# Editing a nanobody against a bacterial transglycosylase

Our target was a bacterial transglycosylase SLT domain-containing protein. The site was largely helical, mixing aromatic and aliphatic side chains with charged and polar ones.

The target: MFDRIRVHPELALSEGNSIAFAVRKTSPELNAALDEFLAKRRTGTLHGNMLINRYYRNLRFVTNATAEAERARFSELTELFRDNADEYGLDWLMIMAQGFQESRLDHSVISPAGAVGVMQLLPTTAADMGVDDVTVLEDNVLAGVRYVRYLMDNFFDEPALEPSERLLFALAAYNAGPGRVRQMRQAAAERGLDRNLWFNNVERIAAERIGRETVQYVANIYKYYVAYRLIVEQNLASEAAPE

Our starting nanobody: EVQLVESGGGLVQPGGSLRLSCAASGFPFFRAGWIHWVRRAPGKGEELVARIFPYFGTTYYADSVKGRFTISADISKNTAYLQMNSLRVEDTAVYYCARIDYDPDAPHLQYSSDHWGQGTLVTVSS

Modelled complex:
């Protein structure tokens, strides 16, 4: 159900939603906690609130026996992403959000160009990242994490770039190629924009010169990241209460 | 402009050792691509001997040289090395350093070009 690559064209944020994948409609208490969390967050980020509200409404109509299987799979994927991303000093929720953007976390996906699995890696790319078999889920995630770290360290390793911006630029490069992103940063500076900021700066040049795909790619990942943070924060609060 | 300059070749007896160097210049991202040692014996084709990805430290060796040859890189000097031990007559060849670069305008590490040095001759004979 939540495997659609494009969900709703009326909102640029409308992908299949990670809230539906990670948060199950299994308890009124959990839904109430999520509603309370969303209410506390509304004044901070209007964009994030719109995304969460849309995905939350979609979740309210999904109930089925696969809910337990999805919860188990989410738990397995969470540990996998956390372990690999932490090894490389990356925010594992952002990497998991990237995996959702690439494949909806569906390891069986193979693109027409031959990109494989959760992180949508070419077999040759995975081999260069030191991975023998990109069709193995754990190796696919490892190679994706290594590739993001490689992009950050080799194309966006500048003192003026904050760590969060280096990651955003690396995500853009994952989709469009690092040379193109560096060209967009230079063009942004020439236009009087801040070459060290993706949102509302380099992103505007990217929209003009290479189209909206890369802009949408990064924006969607960030939205899924916010949704994942909400889910993790609620789960930790719920687990901590009984103890 | 990219340059690769090999050095360290020469004449050595069987069982001896040599250390080859590949000095790279003009690469903005030396550590971010594969560096290969390729050899060509007289009258034979090219054989990949070893390769290293300096950023990851990942290496590969041809079966014919495993356990005898060691590839390494010094990122601060933009130099790769091939330590050749227990040399055999069949190791006689011109040894080339080669670098594979990716297309910076393409995602997913797509192959773009390679760069080669002039080669250094290794002769193993008594």
């Amino acid at each position: 159900m939540f495997d659609r690559i494009r969900v709703h064209p009326e909102l640029a944020l409308s992908e299949g939603n990670s809230i539906a994948f990670a948060v199950r409609k299994t308890s009124p208490e959990l839904n109430a906690a999520l509603d309370e969390f969303l209410a506390k967050r509304r004044t901070g980020t209007l964009h994030g609130n719109m995304l969460i509200n849309r995905y939350y409404r979609n979740l309210r109509f999904v109930t089925n026996a696969t809910a337990e299987a999805e919860r188990a799979r989410f738990s397995e994927l969470t540990e996998l992403f956390r372990d690999n991303a932490d090894e490389y000093g990356l925010d594992w929720l952002m990497i998991m959000a990237q995996g959702f953007q690439e494949s909806r976390l569906d390891h069986s996906v193979i693109s027409p160009a031959g990109a494989v699995g959760v992180m949508q890696l070419l077999p040759t790319t995975a081999a260069d990242m030191g991975v023998d078999d990109v069709t193995v889920l754990e190796d696919n995630v490892l190679a994706g994490v290594r590739y993001v770290r490689y992009l950050m360290d080799n194309f966006f390793d500048e003192p003026a770039l904050e760590p969060s911006e280096r990651l955003l630029f690396a995500l853009a490069a994952y989709n469009a190629g690092p040379g193109r992103v560096r060209q967009m940063r230079q063009a942004a500076a020439e236009r009087g924009l801040d070459r060290n900021l993706w949102f509302n700066n380099v992103e505007r040049i990217a929209a003009e010169r290479i189209g909206r795909e890369t802009v949408q790619y990064v924006a969607n990942i960030y939205k899924y990241y916010v949704a994942y943070r909400l889910i993790v924060e609620q789960n930790l609060a719920s687990e901590a209460a009984p103890e | 402009e990219v340059q690769l300059v090999e050095s360290g070749g020469g004449l050595v007896q069987p069982g001896g050792s040599l250390r080859l160097s590949c000095a790279a210049s003009g690469f903005p991202f030396f550590r971010a691509g594969w560096i290969h040692w390729v050899r060509r014996a007289p009258g034979k084709g090219e054989e990949l001997v070893a390769r290293i990805f300096p950023y990851f430290g990942t290496t590969y060796y041809a079966d014919s040289v495993k356990g005898r040859f060691t590839i390494s890189a010094d990122i601060s000097k933009n130099t790769a090395y091939l330590q050749m031990n227990s040399l055999r007559v069949e190791d006689t060849a011109v040894y080339y350093c080669a670098r594979i670069d990716y297309d910076p305008d393409a995602p997913h590490l797509q192959y773009s070009s390679d760069h080669w040095g002039q080669g250094t001759l290794v002769t193993v004979s008594s």

Every structure and effect on binding here came from computation, not experiment. Numbering is sequential along each chain, without an antibody scheme. Each mutant was made from the working design, the best nanobody so far.

## Tyrosine in place of Leu109

For this binder, tyrosine in place of Leu109 was predicted to hinder binding severely. This CDR3 leucine had nestled against the target's Thr125, Tyr147 and Tyr150. The mutant could not be placed reliably, perhaps because the ring needed more room.

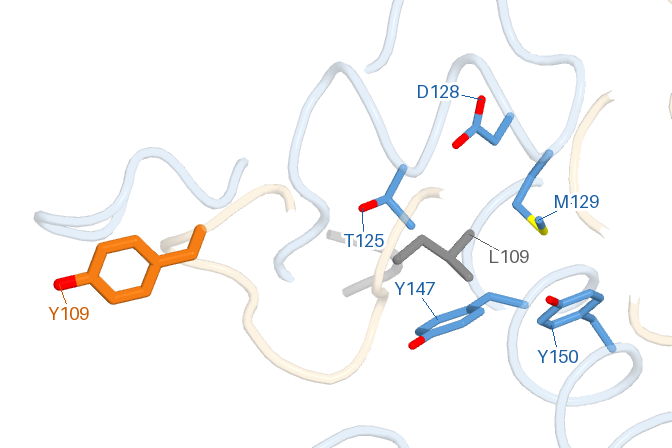
Tyrosine (orange) in place of Leu109 (gray), overlaid on the earlier pose, with target Thr125, Tyr147 and Tyr150 (blue). Only one of the repeated predictions is pictured each time, with dashes for its possible hydrogen bonds; some don't hold up in repeat predictions, and the text doesn't count them.

## Histidine in place of Pro107

With histidine in place of Pro107, the binder fell far below the working design in predicted binding. The CDR3 proline had rested on target Asn175 and Ala176, and may have braced its own loop. No dependable complex emerged.

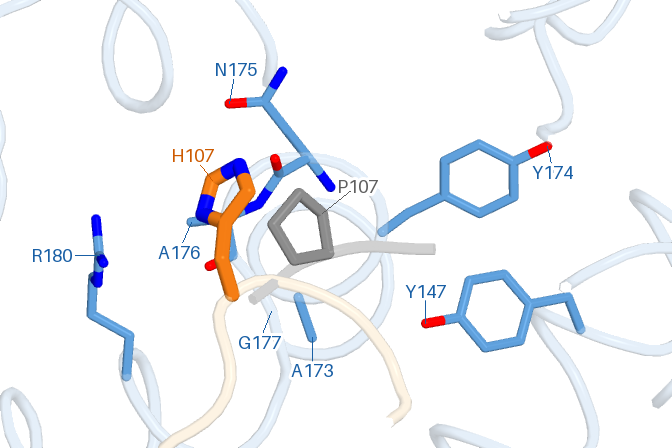
Histidine in place of Pro107, near target Asn175 and Ala176.

## Glutamine in place of Pro107

Carrying glutamine in place of Pro107, the nanobody was expected to be a much weaker binder. Its position was again uncertain. A flexible chain had done no better than an aromatic ring, suggesting that proline's compactness or rigidity mattered.

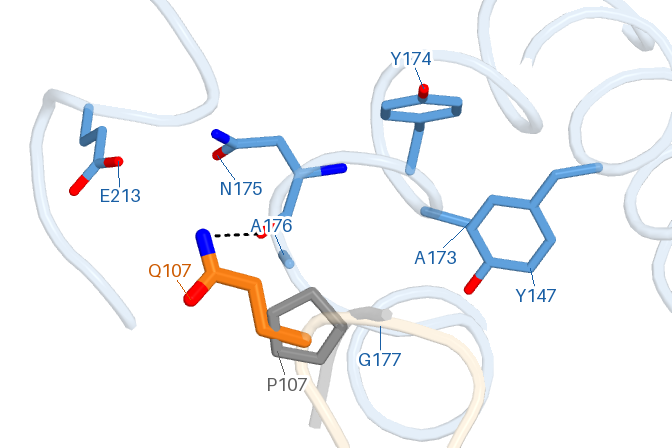
Glutamine in place of Pro107, near target Tyr174, Asn175 and Ala176.

## Proline in place of Phe53

With proline in place of Phe53, the modelled interface became far weaker. This CDR2 ring had leaned on target Tyr150. Proline may have distorted the backbone, though we had no trustworthy pose to inspect.

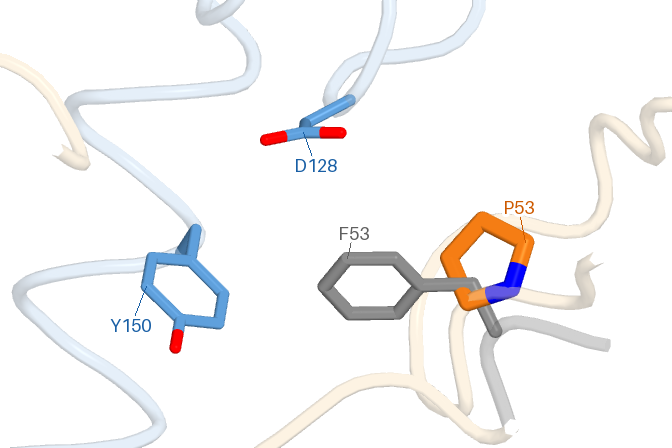
Proline in place of Phe53, with target Asp128 and Tyr150.

## Edits at Phe29, Phe53, Tyr102 and Pro104

Next came tyrosine in place of Phe29, glycine in place of Phe53, histidine in place of Tyr102 and aspartate in place of Pro104. Here's what they did: they sharply lowered predicted affinity. The original residues had reached across the target, touching Asn154, Tyr150, Asp128 and Gly179 respectively. No convincing complex resulted, and we could not single out a cause.

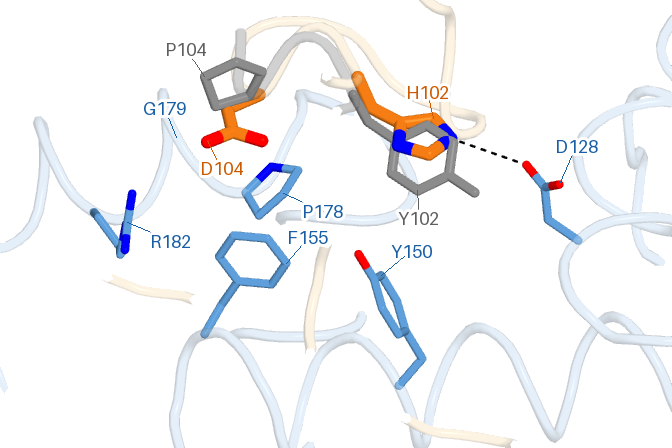
Aspartate in place of Pro104 and histidine in place of Tyr102, with target Asp128, Phe155 and Gly179.

## Asparagine in place of Thr58

Asparagine in place of Thr58 helped predicted binding. In CDR2, threonine had made no lasting contact, and asparagine only grazed target Gly130, while the binder's Phe29 left target Arg182. Those contacts did not explain the gain. The edit entered the working design.

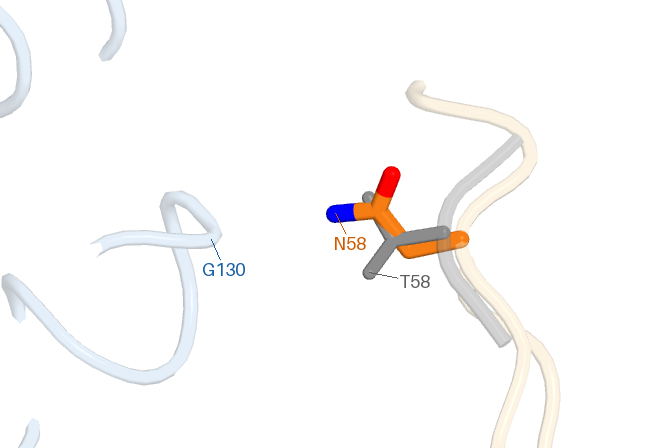
Asparagine in place of Thr58, beside target Gly130.

## Leucine in place of His108

The mutant with leucine in place of His108 outperformed the working design in computed binding. Histidine, in CDR3, had touched target Leu122 and hydrogen-bonded through its backbone to Thr125 and Tyr147. Leucine preserved all that and also packed against Thr125, Tyr147 and Tyr174. A nonpolar side chain plausibly suited this largely hydrophobic patch, and it was carried forward.

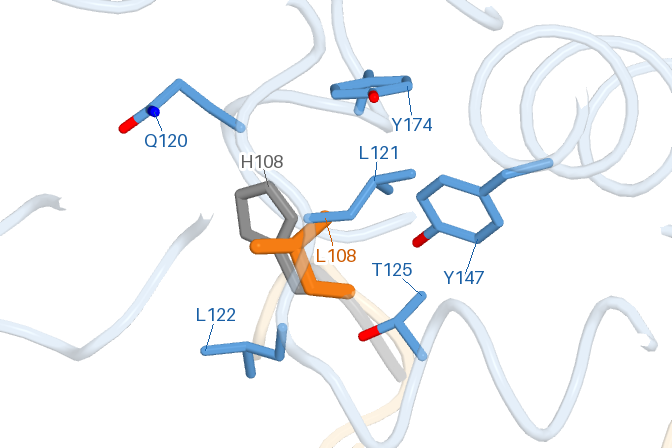
Leucine in place of His108, among target Leu122, Thr125, Tyr147 and Tyr174.

## Edits at Phe29, Phe56, Tyr102 and Leu108

Carrying asparagine in place of Phe29, tyrosine in place of Phe56, phenylalanine in place of Tyr102 and histidine in place of Leu108, the nanobody was expected to bind about as well as before.

Its Asn29 traded CDR1 packing for a hydrogen bond to target Asn154, and its Tyr56 bonded to the backbone of target Arg146. But its Phe102 lacked the hydrogen bond to target Asp128, and its His108 surrendered leucine's extra packing. Gains and losses may have cancelled, and the working design stayed unchanged.

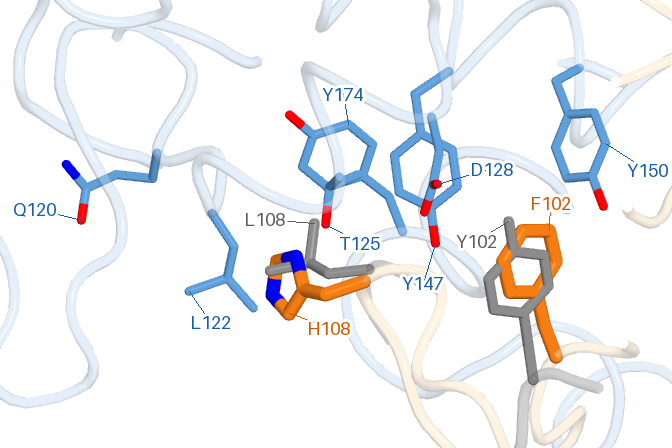
Histidine in place of Leu108 and phenylalanine in place of Tyr102, with target Leu122 and Asp128.

## Edits at Ala32, Asn58, Leu108 and Asp114

With glycine in place of Ala32, isoleucine in place of Asn58, glycine in place of Leu108 and valine in place of Asp114, the computed interface became much weaker. No reliable arrangement was found. The glycines removed side chains from beside target Tyr150 and Leu122 and may have loosened the loops, but no edit was tested alone.

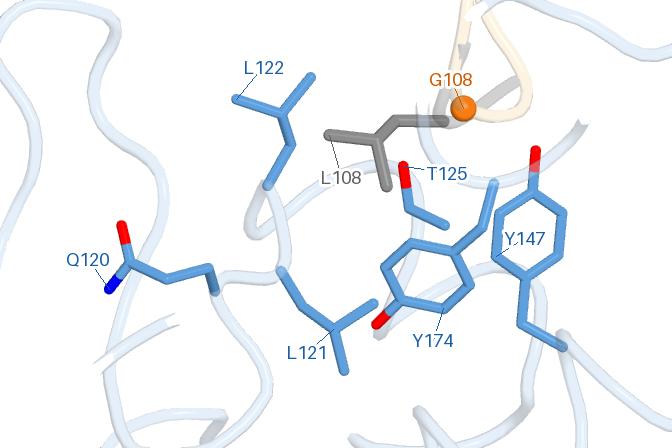
Glycine in place of Leu108, with target Leu122, Tyr147 and Tyr174.

## Edits at Arg31, Asn58, Ala106 and Pro107

Now take tyrosine in place of Arg31, methionine in place of Asn58, leucine in place of Ala106 and phenylalanine in place of Pro107. Together they cut predicted affinity steeply, leaving the pose unresolved. Crowding near target Ala176 was one possible cause; losing arginine's hydrogen bonds was another.

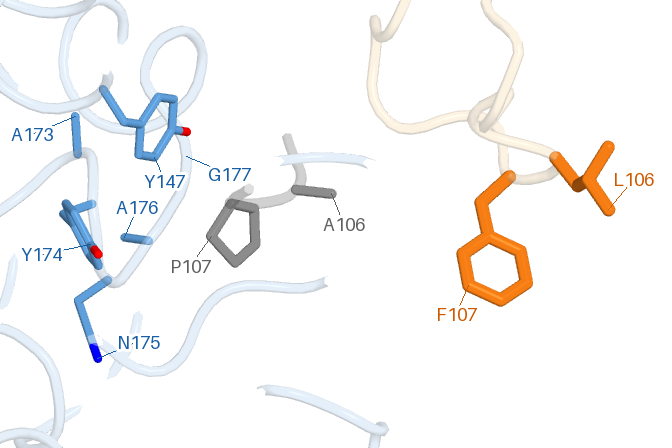
Phenylalanine in place of Pro107 and leucine in place of Ala106, overlaid on the earlier pose near target Asn175, Ala176 and Gly177.

## Valine in place of Tyr102

Valine in place of Tyr102 greatly hindered modelled binding. The CDR3 tyrosine had packed against target Asp128 and hydrogen-bonded to it. Valine, short and without a hydroxyl, apparently could not reach, and merely brushed target Tyr150. The binder's Leu108 and Leu109 also lost packing against target Thr125, although Leu109 gained contacts elsewhere.

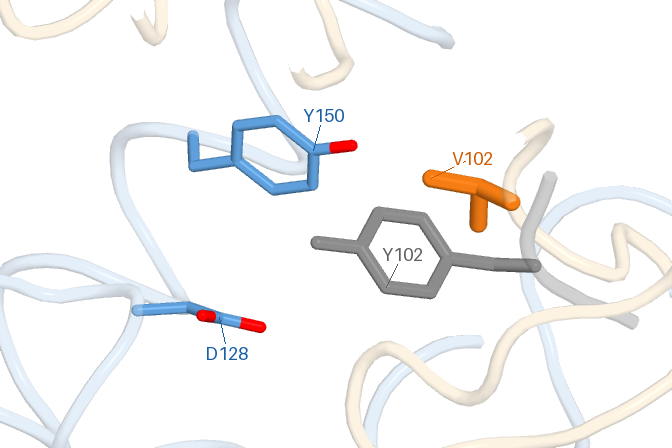
Valine in place of Tyr102, with target Asp128 and Tyr150.

## Tyrosine in place of Phe56

Bearing tyrosine in place of Phe56 alone, the binder trailed the working design badly in predicted binding. The CDR2 ring left target Tyr150, met Tyr88 and hydrogen-bonded to the Arg146 backbone. Meanwhile, the binder's Phe29 lost target Asn154 and Phe155, and its Arg31 lost the bond to Asn154.

So a local gain apparently came at CDR1's expense. The earlier mutant containing this tyrosine had held Asn154 through its Asn29 and Arg31, which might explain why it broke even.

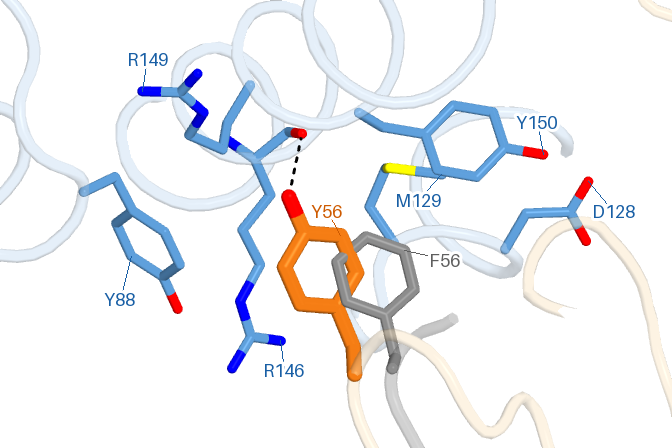
Tyrosine in place of Phe56, with target Tyr88, Arg146 and Tyr150.

## Edits at Phe29, Phe53, Ile100 and Pro104

Carrying asparagine in place of Phe29, leucine in place of Phe53, valine in place of Ile100 and aspartate in place of Pro104, the nanobody was predicted to be a stronger binder.

Its Asn29 again hydrogen-bonded to target Asn154. Its Asp104 kept the backbone bond to target Gly179 and added packing against Phe155. Its Leu53 gave up target Tyr150, only skimming Asp128 and Met129, while position 100 still made no persistent contact.

Around target Asp128, the binder's Arg51 gained a salt bridge and its Asn58 a bond to the backbone, while its Trp34 lost a hydrogen bond. That rearrangement may have helped, but credit belonged to the set. All four edits were carried forward.

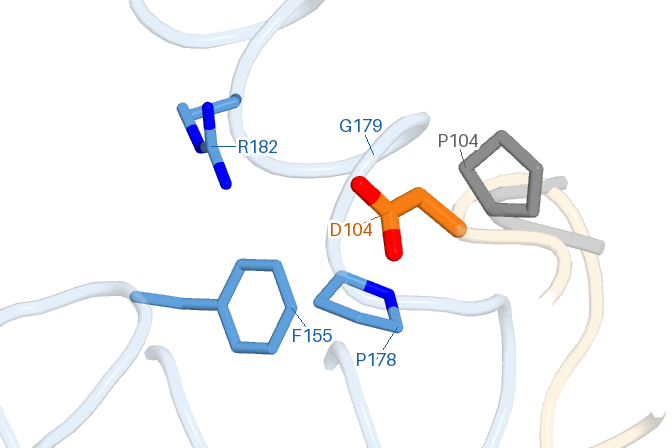
Aspartate in place of Pro104, with target Phe155, Gly179 and Arg182.

## Arginine in place of Tyr111

With arginine in place of Tyr111, the predicted interface became weaker. This CDR3 position exchanged a hydrogen bond to target Asp128 for a salt bridge, but the binder's Asn58 lost Asp128 and Gly130, and its Tyr102 lost target Tyr150. With the binder's Arg51 already there, another positive charge perhaps offered little.

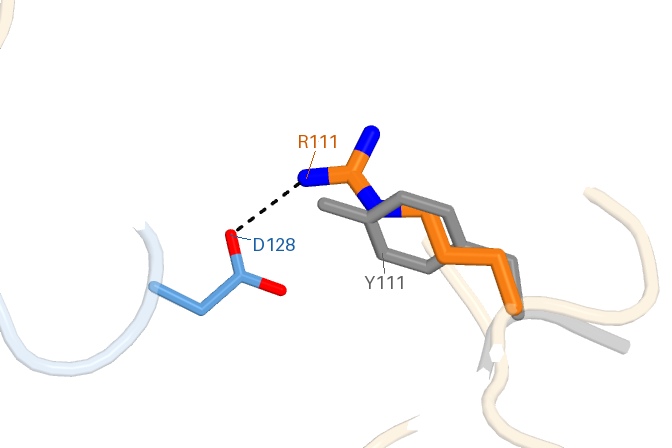
Arginine in place of Tyr111, beside target Asp128.

## Tryptophan in place of Leu108

Here's what tryptophan in place of Leu108 did: it lowered computed affinity. It still touched target Leu122, but lost the packing and backbone hydrogen bonds with Thr125 and Tyr147. Histidine and leucine had both allowed those bonds, so tryptophan was probably too bulky.

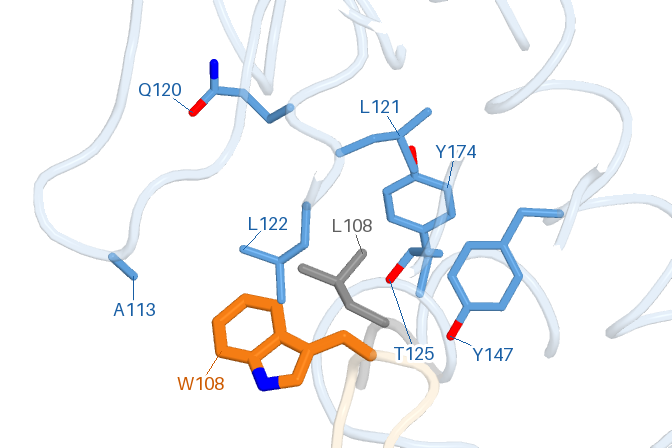
Tryptophan in place of Leu108, with target Leu122, Thr125 and Tyr147.

## Glutamate in place of Arg31

Glutamate in place of Arg31 was predicted to hinder binding greatly. The CDR1 arginine had hydrogen-bonded to target Asn154 and the Asp153 backbone; glutamate scarcely reached Asn154. It lacked arginine's hydrogen-bond donors, and nearby target aspartates may have repelled it.

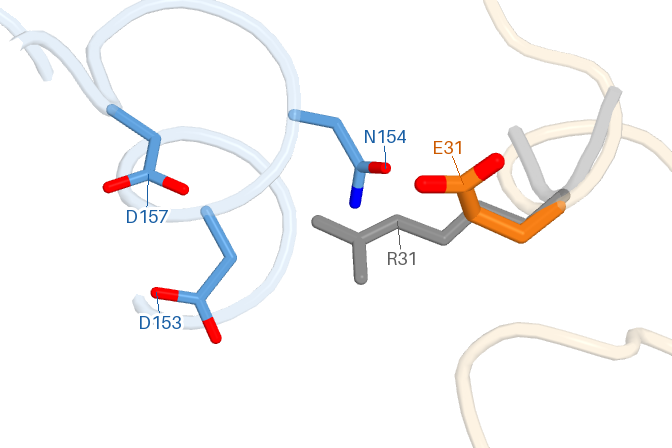
Glutamate in place of Arg31, with target Asp153, Asn154 and Asp157.

## What this target wanted

The best design carried asparagine in place of both Phe29 and Thr58, leucine in place of both Phe53 and His108, valine in place of Ile100 and aspartate in place of Pro104. Its predicted binding was far better than the start's, with a confidently modelled interface.

Its sequence: EVQLVESGGGLVQPGGSLRLSCAASGFPNFRAGWIHWVRRAPGKGEELVARILPYFGNTYYADSVKGRFTISADISKNTAYLQMNSLRVEDTAVYYCARVDYDDDAPLLQYSSDHWGQGTLVTVSS

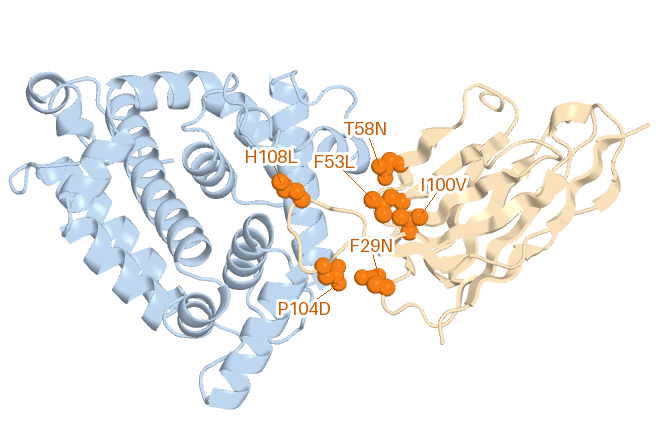
The final complex, with the target pale blue, the binder pale orange and the changed side chains as orange spheres.

So what should you take home? In the binder's CDR3, the predictions favored proline at 107 against target Asn175 and Ala176, and leucines at 108 and 109 against target Thr125 and Tyr147. Around target Asp128, they favored a polar network from the binder's Arg51, Asn58, Tyr102 and Tyr111. They also favored phenylalanine at binder position 56 against target Tyr150, and arginine at 31 donating hydrogen bonds to target Asp153 and Asn154. The binder's Asn29, Leu53, Val100 and Asp104 were supported only as a group.

They disfavored extra bulk at binder positions 107 to 109, proline at 53, valine at 102, an acid at 31, arginine at 111 and tyrosine alone at 56. In these models, a new hydrogen bond or salt bridge had to be weighed against the contacts lost elsewhere.